# A nanobody against the molybdopterin synthase sulfur carrier subunit

The starting design is a 112-residue nanobody that sits across strands and loops of its target, the molybdopterin synthase sulfur carrier subunit from Gammaproteobacteria. All structures and binding outcomes described here are computed predictions, not measurements.

Target sequence: MKNIKVLFFGKLKEIWENNHLNLKTESSNIEELYSELLKSASSEPFKSSIKVARNDEFCDWSTTIEDGDEVAFLPPASGG

Starting design: EVQLVESGGGLVQAGGSLRLSCVASGITLEGNVNAWYRQPPGNERDWVATIYRRGAYYADSVKGRFTVSRDNAKNTLYLQMNSLEPEDTATYYCWDDDADIWGQGTLVTVSS

Predicted complex (target, then binder):
Amino acid sequence: MKNIKVLFFGKLKEIWENNHLNLKTESSNIEELYSELLKSASSEPFKSSIKVARNDEFCDWSTTIEDGDEVAFLPPASGG
Amino acid sequence: EVQLVESGGGLVQAGGSLRLSCVASGITLEGNVNAWYRQPPGNERDWVATIYRRGAYYADSVKGRFTVSRDNAKNTLYLQMNSLEPEDTATYYCWDDDADIWGQGTLVTVSS
């Protein structure tokens, strides 16, 4: 069981109706964490359009998460 | 009043360099997601680069030529543009995610 802080940016804040969540999870990587987060989402944004960061550094979706990590989901900014 | 003001645009020859600045007032840029966009003449606004804390990412068309950075003490976002091409001609805008606001833009013209 891991305590993860999740940050949402851009339109993702509207989907989860929050700019952050604190989550206890058994997920082992960011992809699994995101699948778990989708259970509470109001819609399903395209995963391929989202950038992920672990502890302030951009990373791959396959990146392992550890207890106390901060994981951010950043959509590419859309043209206005 | 929350405001973003871009500057540093101008006329430059292909292969040249420019540095754009975006000064924020009424908001603090540190820790936010900030981005640069551009609107070529007669076209839609395109994403250029995004900065978040210790990292940045870029559109494929500018990768390796442009560098986004932020000076938190001056509350200013920068875009260093190198190896400029005529297709880089556009009005460049900065953007802040938290306030969801844009600047008024600065024109960059790249001549061949």

Numbering runs sequentially along each chain, without an antibody numbering scheme. Binder Val33, in the first binding loop (CDR1), and Tyr52, in CDR2, cover a hydrophobic patch around target Phe9 and Leu74. Binder Arg53 forms salt bridges with target Asp56 and Glu70, binder Arg54 pairs with target Glu57, and binder Tyr57 lies against target Lys51 and Phe58.

In CDR3, binder Asp97 pairs with target Lys13 and hydrogen-bonds to the backbone of target Gly10. The binder's framework residues Tyr37 and Trp47 meet target Ala77.

Each variant below makes swaps in the best binder so far, the incumbent, and is compared with it.

## The hydrophobic patch and its acidic rim

Tyr52Arg + Arg54Ile comes out far behind the starting design in the prediction, with no reliable placement on the target. Binder Tyr52 had rested on target Phe9, Ala53, Phe58, Ala72 and Leu74, a nonpolar surface that offers little to a charged arginine. Isoleucine at binder position 54 also cannot keep the salt bridge to target Glu57, so either swap could be responsible.

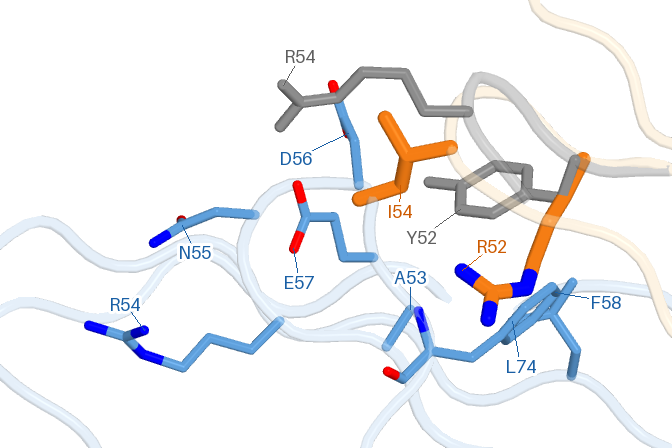
Tyr52Arg + Arg54Ile laid onto the earlier design's pose, with old side chains in gray, new ones in orange and target residues, including Glu57, Phe58 and Leu74, in blue. Dashes in these pictures mark polar contacts in a single prediction; the description keeps to bonds found in a majority of the models.

With Val33Phe + Tyr52Trp + Ala56Thr, the design comes out far ahead in the prediction and becomes the incumbent. Binder Phe33 keeps target Phe9 and Leu74 and adds Pro75, while binder Trp52 reaches target Leu7 and gives up Phe58. Binder Thr56, like the alanine before it, only grazes target Phe58.

Elsewhere, binder Trp95 and Trp102 settle against target Ala77, and binder Arg54 loses its salt bridge to target Glu57. The larger rings probably cover the hydrophobic patch more fully, although no swap can take the credit alone.

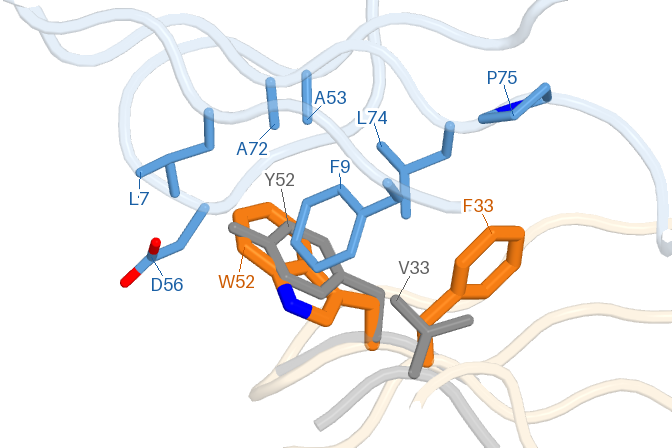
Tyr52Trp + Val33Phe with target Leu7, Phe9, Leu74 and Pro75.

Phe33Ser + Arg53Gly + Thr56Ile falls far behind this incumbent in the prediction, and its pose is uncertain. Serine is too small and polar to replace a ring against target Phe9 and Leu74, and glycine removes the salt bridges to target Asp56 and Glu70. Both losses plausibly matter.

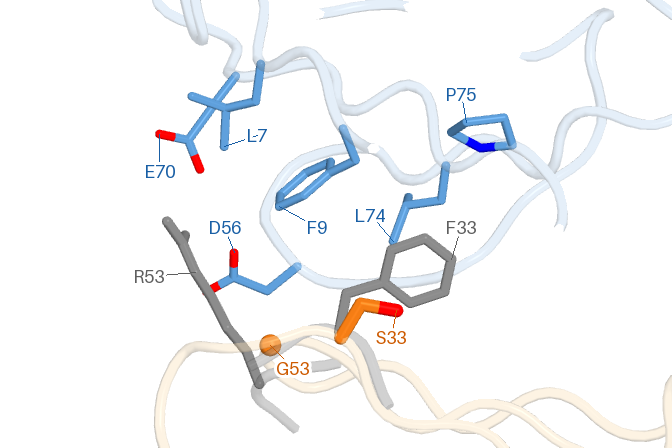
Phe33Ser + Arg53Gly laid onto the earlier design's pose, near target Phe9, Asp56, Glu70 and Leu74.

## CDR1 and CDR3 around target Phe9 and Lys13

The prediction puts Phe33Leu + Asp97Gly far behind. Binder Leu33 still touches target Phe9 and Leu74 but misses Pro75. Binder Gly97 hydrogen-bonds to target Gly10, backbone to backbone, but has no charge to offer target Lys13. The pose shifts and binder Trp52 loses target Ala53 and Leu74, a reminder that swaps can disturb residues left unchanged.

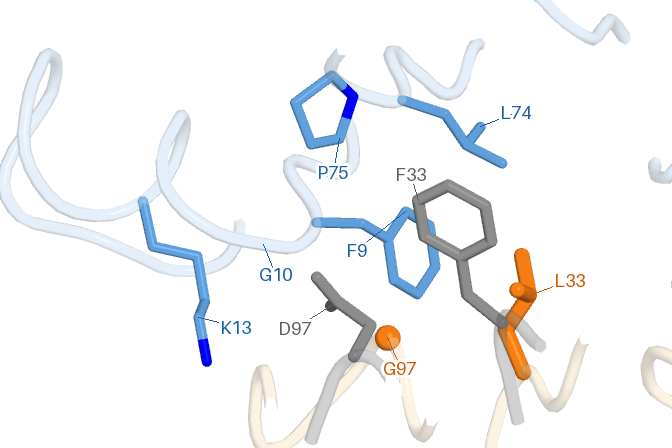
Phe33Leu + Asp97Gly with target Phe9, Gly10, Lys13 and Leu74.

Phe33Leu + Asp97Leu also comes out far behind in the prediction, this time without a dependable pose. Leucine roughly matches aspartate in shape, but its side chain can neither accept a hydrogen bond from target Gly10 nor pair with target Lys13. Because this variant and the previous one share Phe33Leu, the cost at binder position 97 cannot be separated out.

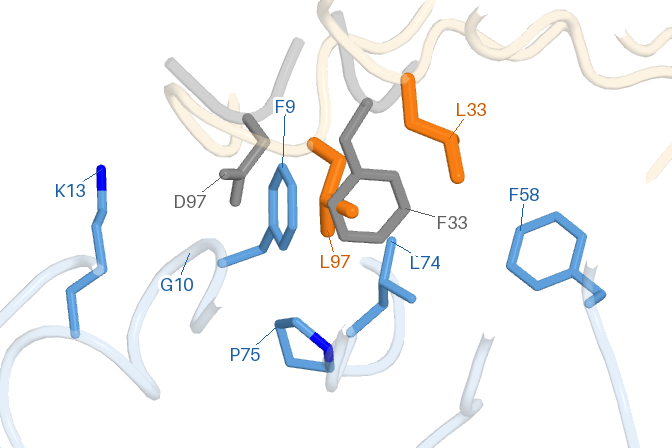
Asp97Leu + Phe33Leu beside target Phe9, Gly10, Lys13 and Leu74.

## The CDR2 turn and the edges of the site

Gly55Lys + Thr56Tyr lands far behind in the prediction and finds no settled position. The old binder residues only skim the target, Gly55 near target Asp56 and Phe58, and Thr56 near target Phe58. Lost contacts therefore explain little, though two bulky side chains may crowd the turn.

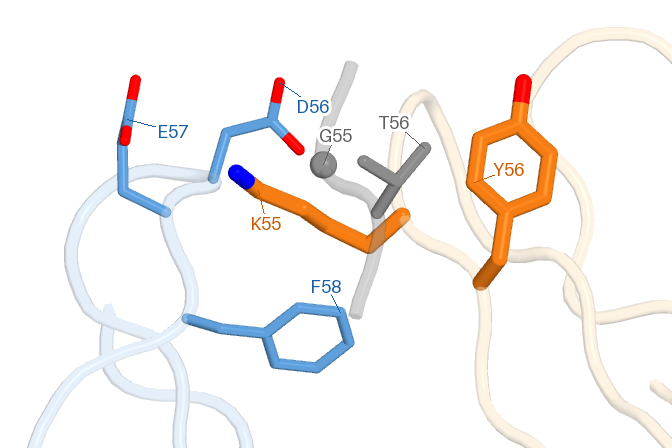
Gly55Lys + Thr56Tyr with target Asp56, Glu57 and Phe58.

For Arg54His + Asp100Gln, the predicted result is behind the incumbent. Binder Arg54 pairs with target Asp56 in the incumbent, whereas the shorter, mostly neutral histidine makes no lasting contact. Binder position 100 stays marginal, brushing target Lys13 in place of Ser78. The lost salt bridge is a reasonable suspect, but packing also rearranges elsewhere.

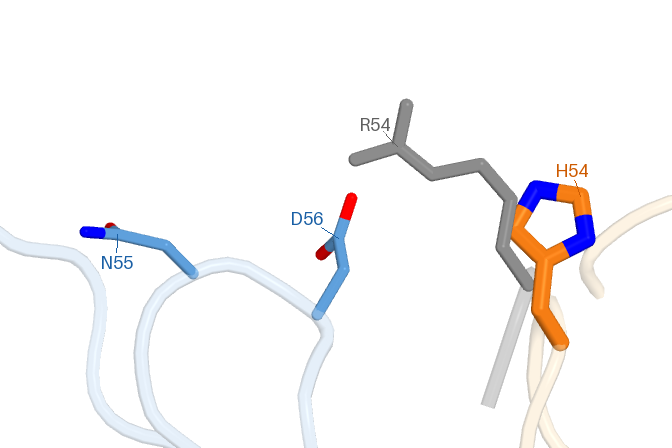
Arg54His next to target Asn55 and Asp56.

Arg54Tyr + Thr56Ser + Asp97Trp comes out far behind in the prediction and cannot be placed with confidence. The aromatic replacements remove the charges that paired with target Asp56 and Lys13. Large rings may be a poor match for these polar edges of the site.

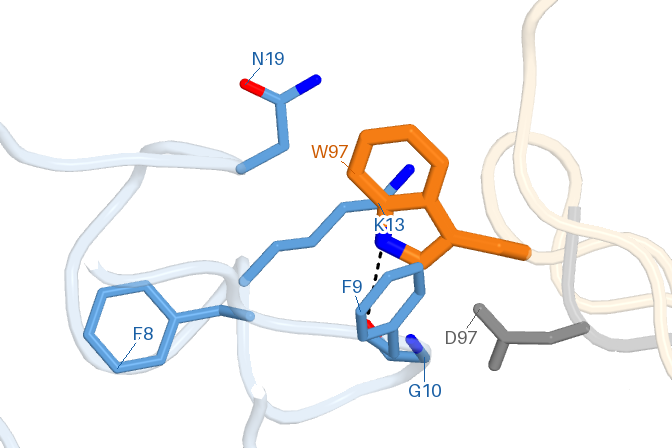
Asp97Trp with target Phe9, Gly10 and Lys13.

## The aromatic center and its flanking salt bridges

In the prediction, Phe33Val + Trp52Phe ends up far behind, with no trustworthy pose. Both side chains remain hydrophobic but shrink, which probably leaves target Phe9 and Leu74 less well covered. Valine does contact this patch in the starting design, alongside binder Tyr52, so the combination may matter more than valine itself.

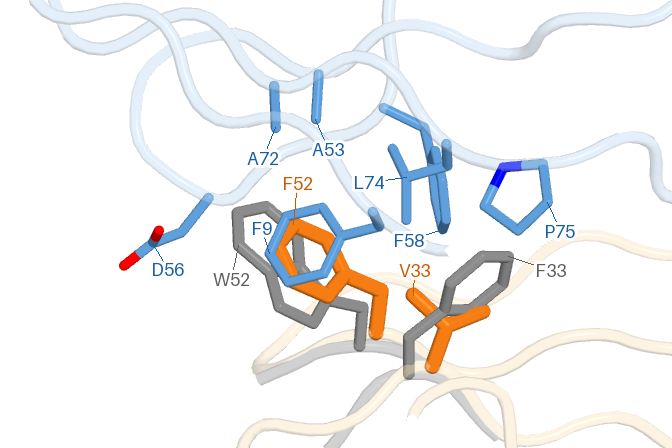
Trp52Phe + Phe33Val with target Phe9, Ala53, Ala72 and Leu74.

Phe33Ser + Tyr57Ile + Asp97Gly trails far behind in the prediction, and its placement is unresolved. It removes one ring from the hydrophobic patch, another from target Lys51 and Phe58, and the acid facing target Lys13. With so much changed, no single cause stands out.

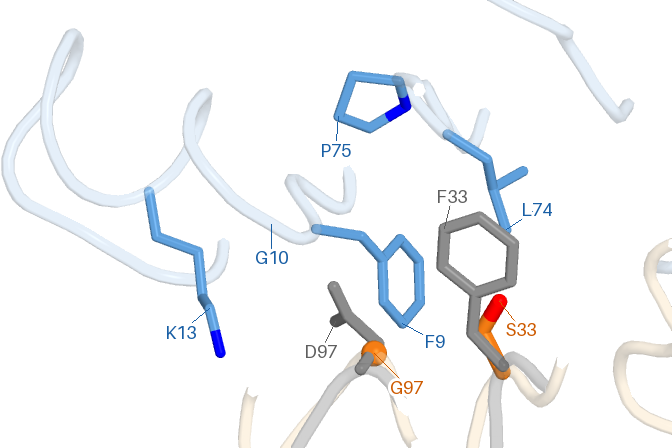
Phe33Ser + Asp97Gly near target Phe9, Gly10, Lys13 and Leu74.

The variant Phe33Ser + Arg53Asn likewise comes out far behind in the prediction, without a clear pose. Asparagine can form hydrogen bonds but lacks the reach and charge that let arginine bridge target Asp56 and Glu70. Since binder Phe33 is lost too, the arginine's own importance remains an inference.

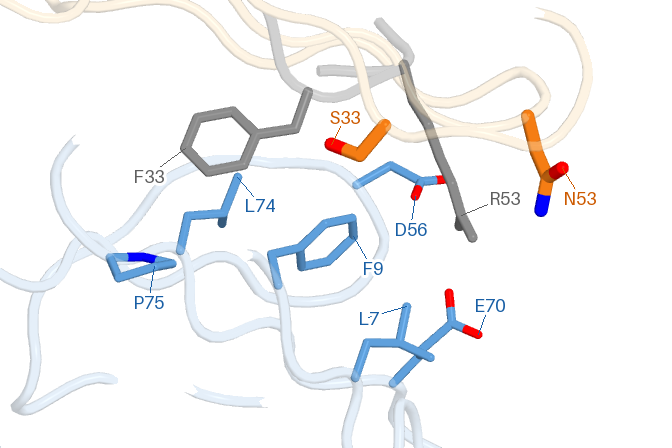
Phe33Ser + Arg53Asn laid onto the earlier design's pose, beside target Phe9, Asp56, Glu70 and Leu74.

## The acidic residues of CDR3

Asp97Gly + Asp100Asn leaves the design far behind in the prediction, with no convincing docking. Here the central rings are untouched. Binder Asp100 hardly meets target Ser78, whereas binder Asp97 engages target Phe9, Gly10 and Lys13, making its removal the likelier cause.

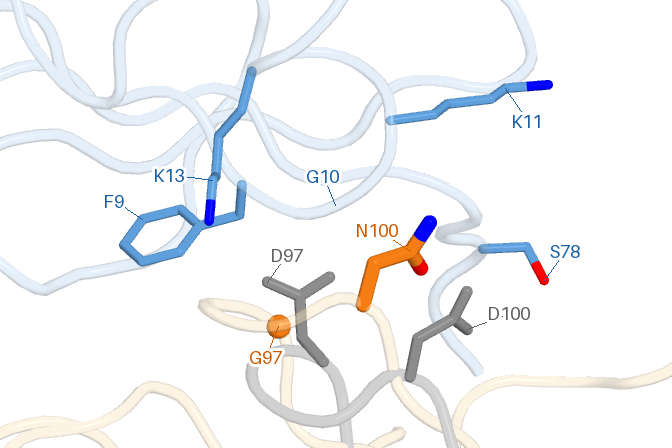
Asp97Gly + Asp100Asn with target Phe9, Gly10, Lys13 and Ser78.

The prediction places Thr56Val + Asp97Gln far behind as well, and leaves the pose in doubt. Glutamine can still accept a hydrogen bond but cannot form a salt bridge with target Lys13. This suggests that polarity alone is insufficient at binder position 97, although the valine may contribute.

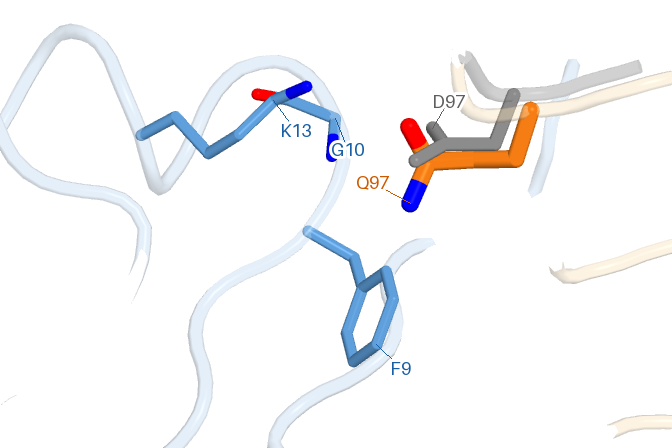
Asp97Gln beside target Phe9, Gly10 and Lys13.

## Target Phe58 and the flanking lysines

Thr50Tyr + Tyr57Asp comes out ahead in the prediction, and both swaps pass into the incumbent. Binder Thr50 had scarcely reached target Phe58, but the new tyrosine lies against both it and target Lys51. Binder Asp57 keeps contact with target Phe58 and adds a salt bridge to target Lys51.

The swaps appear complementary: one takes over the aromatic packing while the other supplies a charge. Binder Trp52 also gains target Phe58, and binder Phe33 lets go of target Pro75.

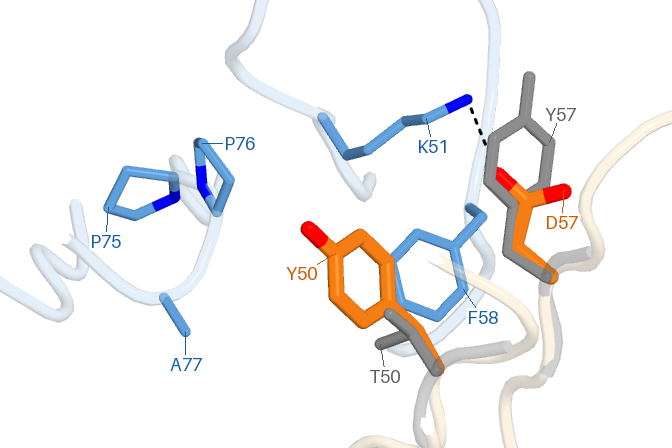
Thr50Tyr + Tyr57Asp with target Lys51, Phe58 and Pro75.

Gly55Ser + Asp97Glu moves ahead in the prediction and becomes the incumbent in turn. Where glycine made only glancing contact, binder Ser55 nestles against target Glu57 and Phe58 and hydrogen-bonds to the latter's backbone. The turn thus has room for a small side chain. Binder Glu97 preserves the aspartate's interactions with target Phe9, Gly10 and Lys13 and adds packing against that glycine. Either swap, or both, could supply the gain.

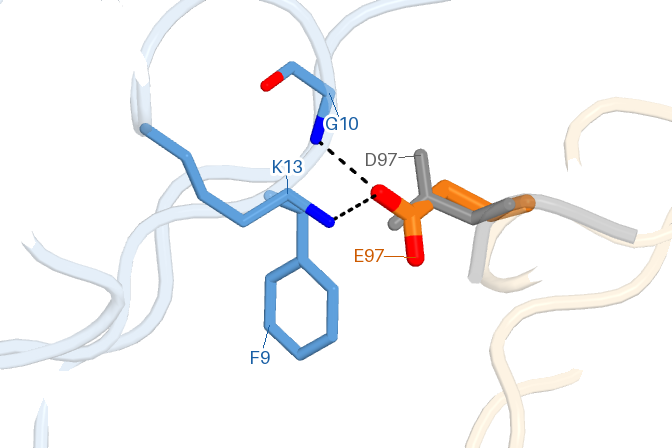
Asp97Glu with target Phe9, Gly10 and Lys13.

With Tyr50Thr + Glu97Ser, the design drops far behind in the prediction. Binder Thr50 touches target Phe58 but not Lys51, and binder Ser97 retains only target Phe9. Binder Asp98 picks up the salt bridge to target Lys13, which does not rescue the variant. The acid's exact location may matter, though the missing tyrosine and binder Trp52's loss of target Leu74 could also count.

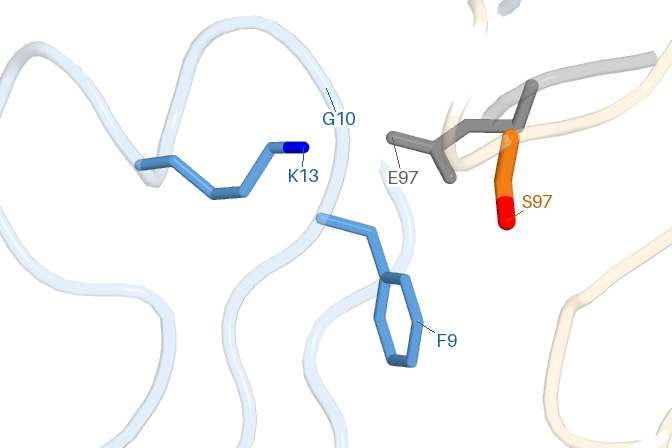
Glu97Ser near target Phe9, Gly10 and Lys13.

Tyr50Met + Ile51Phe + Glu97Ala comes out far behind in the prediction. Binder Met50 keeps both target Lys51 and Phe58, and binder position 51 remains at the fringe of the interface. Binder Ala97 touches target Phe9 and makes a backbone hydrogen bond to target Gly10, but the salt bridge is gone. That loss is a plausible cause, as is binder Trp52 again leaving target Leu74.

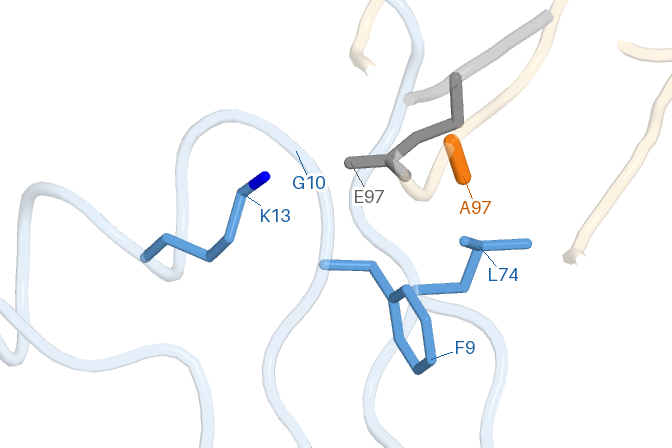
Glu97Ala with target Phe9, Gly10, Lys13 and Leu74.

The prediction sets Tyr50Glu + Ile51Val far behind the incumbent. Binder Glu50 forms a salt bridge with target Lys51 and still contacts target Phe58, while binder Val51 is as peripheral as the isoleucine was. These contacts do not explain the drop. Perhaps, with binder Asp57 already serving that lysine, another acid cannot repay the cost of shedding water and losing the ring.

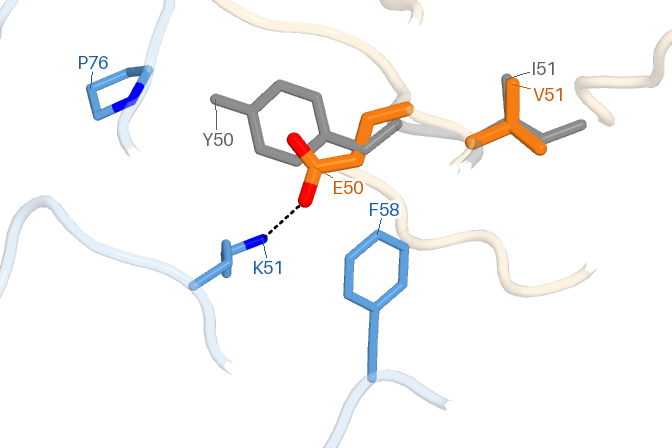
Tyr50Glu + Ile51Val beside target Lys51, Phe58 and Pro76.

## The whole interface

The best design carries Val33Phe + Thr50Tyr + Tyr52Trp + Gly55Ser + Ala56Thr + Tyr57Asp + Asp97Glu. It comes out far ahead of the starting design in the prediction, with a confidently modelled interface.

Final design: EVQLVESGGGLVQAGGSLRLSCVASGITLEGNFNAWYRQPPGNERDWVAYIWRRSTDYADSVKGRFTVSRDNAKNTLYLQMNSLEPEDTATYYCWDEDADIWGQGTLVTVSS

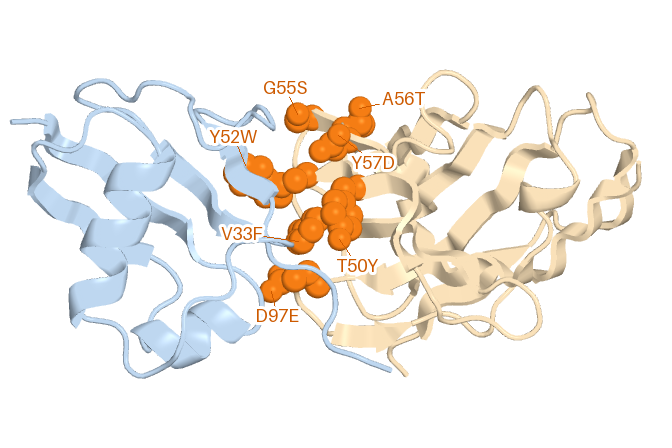
The final complex, with the target in pale blue, the binder in pale orange and the side chains that differ from the start as orange spheres.

The predictions favor large aromatics at the center, with binder Phe33 and Trp52 covering target Phe9 and Leu74. Next to them, they favor binder Tyr50 against target Lys51 and Phe58, and a small hydrogen-bonding residue, binder Ser55, at the backbone of target Phe58. Binder Tyr37, Trp95 and Trp102 gather around target Ala77, though no swap tests them.

Around this center, the predictions favor complementary charges: binder Arg53 for target Asp56 and Glu70, binder Asp57 for target Lys51, and an acid at binder position 97 for target Lys13 and the Gly10 backbone.

They disfavor shrinking the central rings, putting a charge at binder position 52, replacing binder Tyr50, crowding binder positions 55 and 56, and removing the charge at binder position 53, 54 or 97. Every variant combines swaps, so each of these preferences is inferred from combinations, and the most often repeated are to keep the ring at binder position 33 and the acid at 97.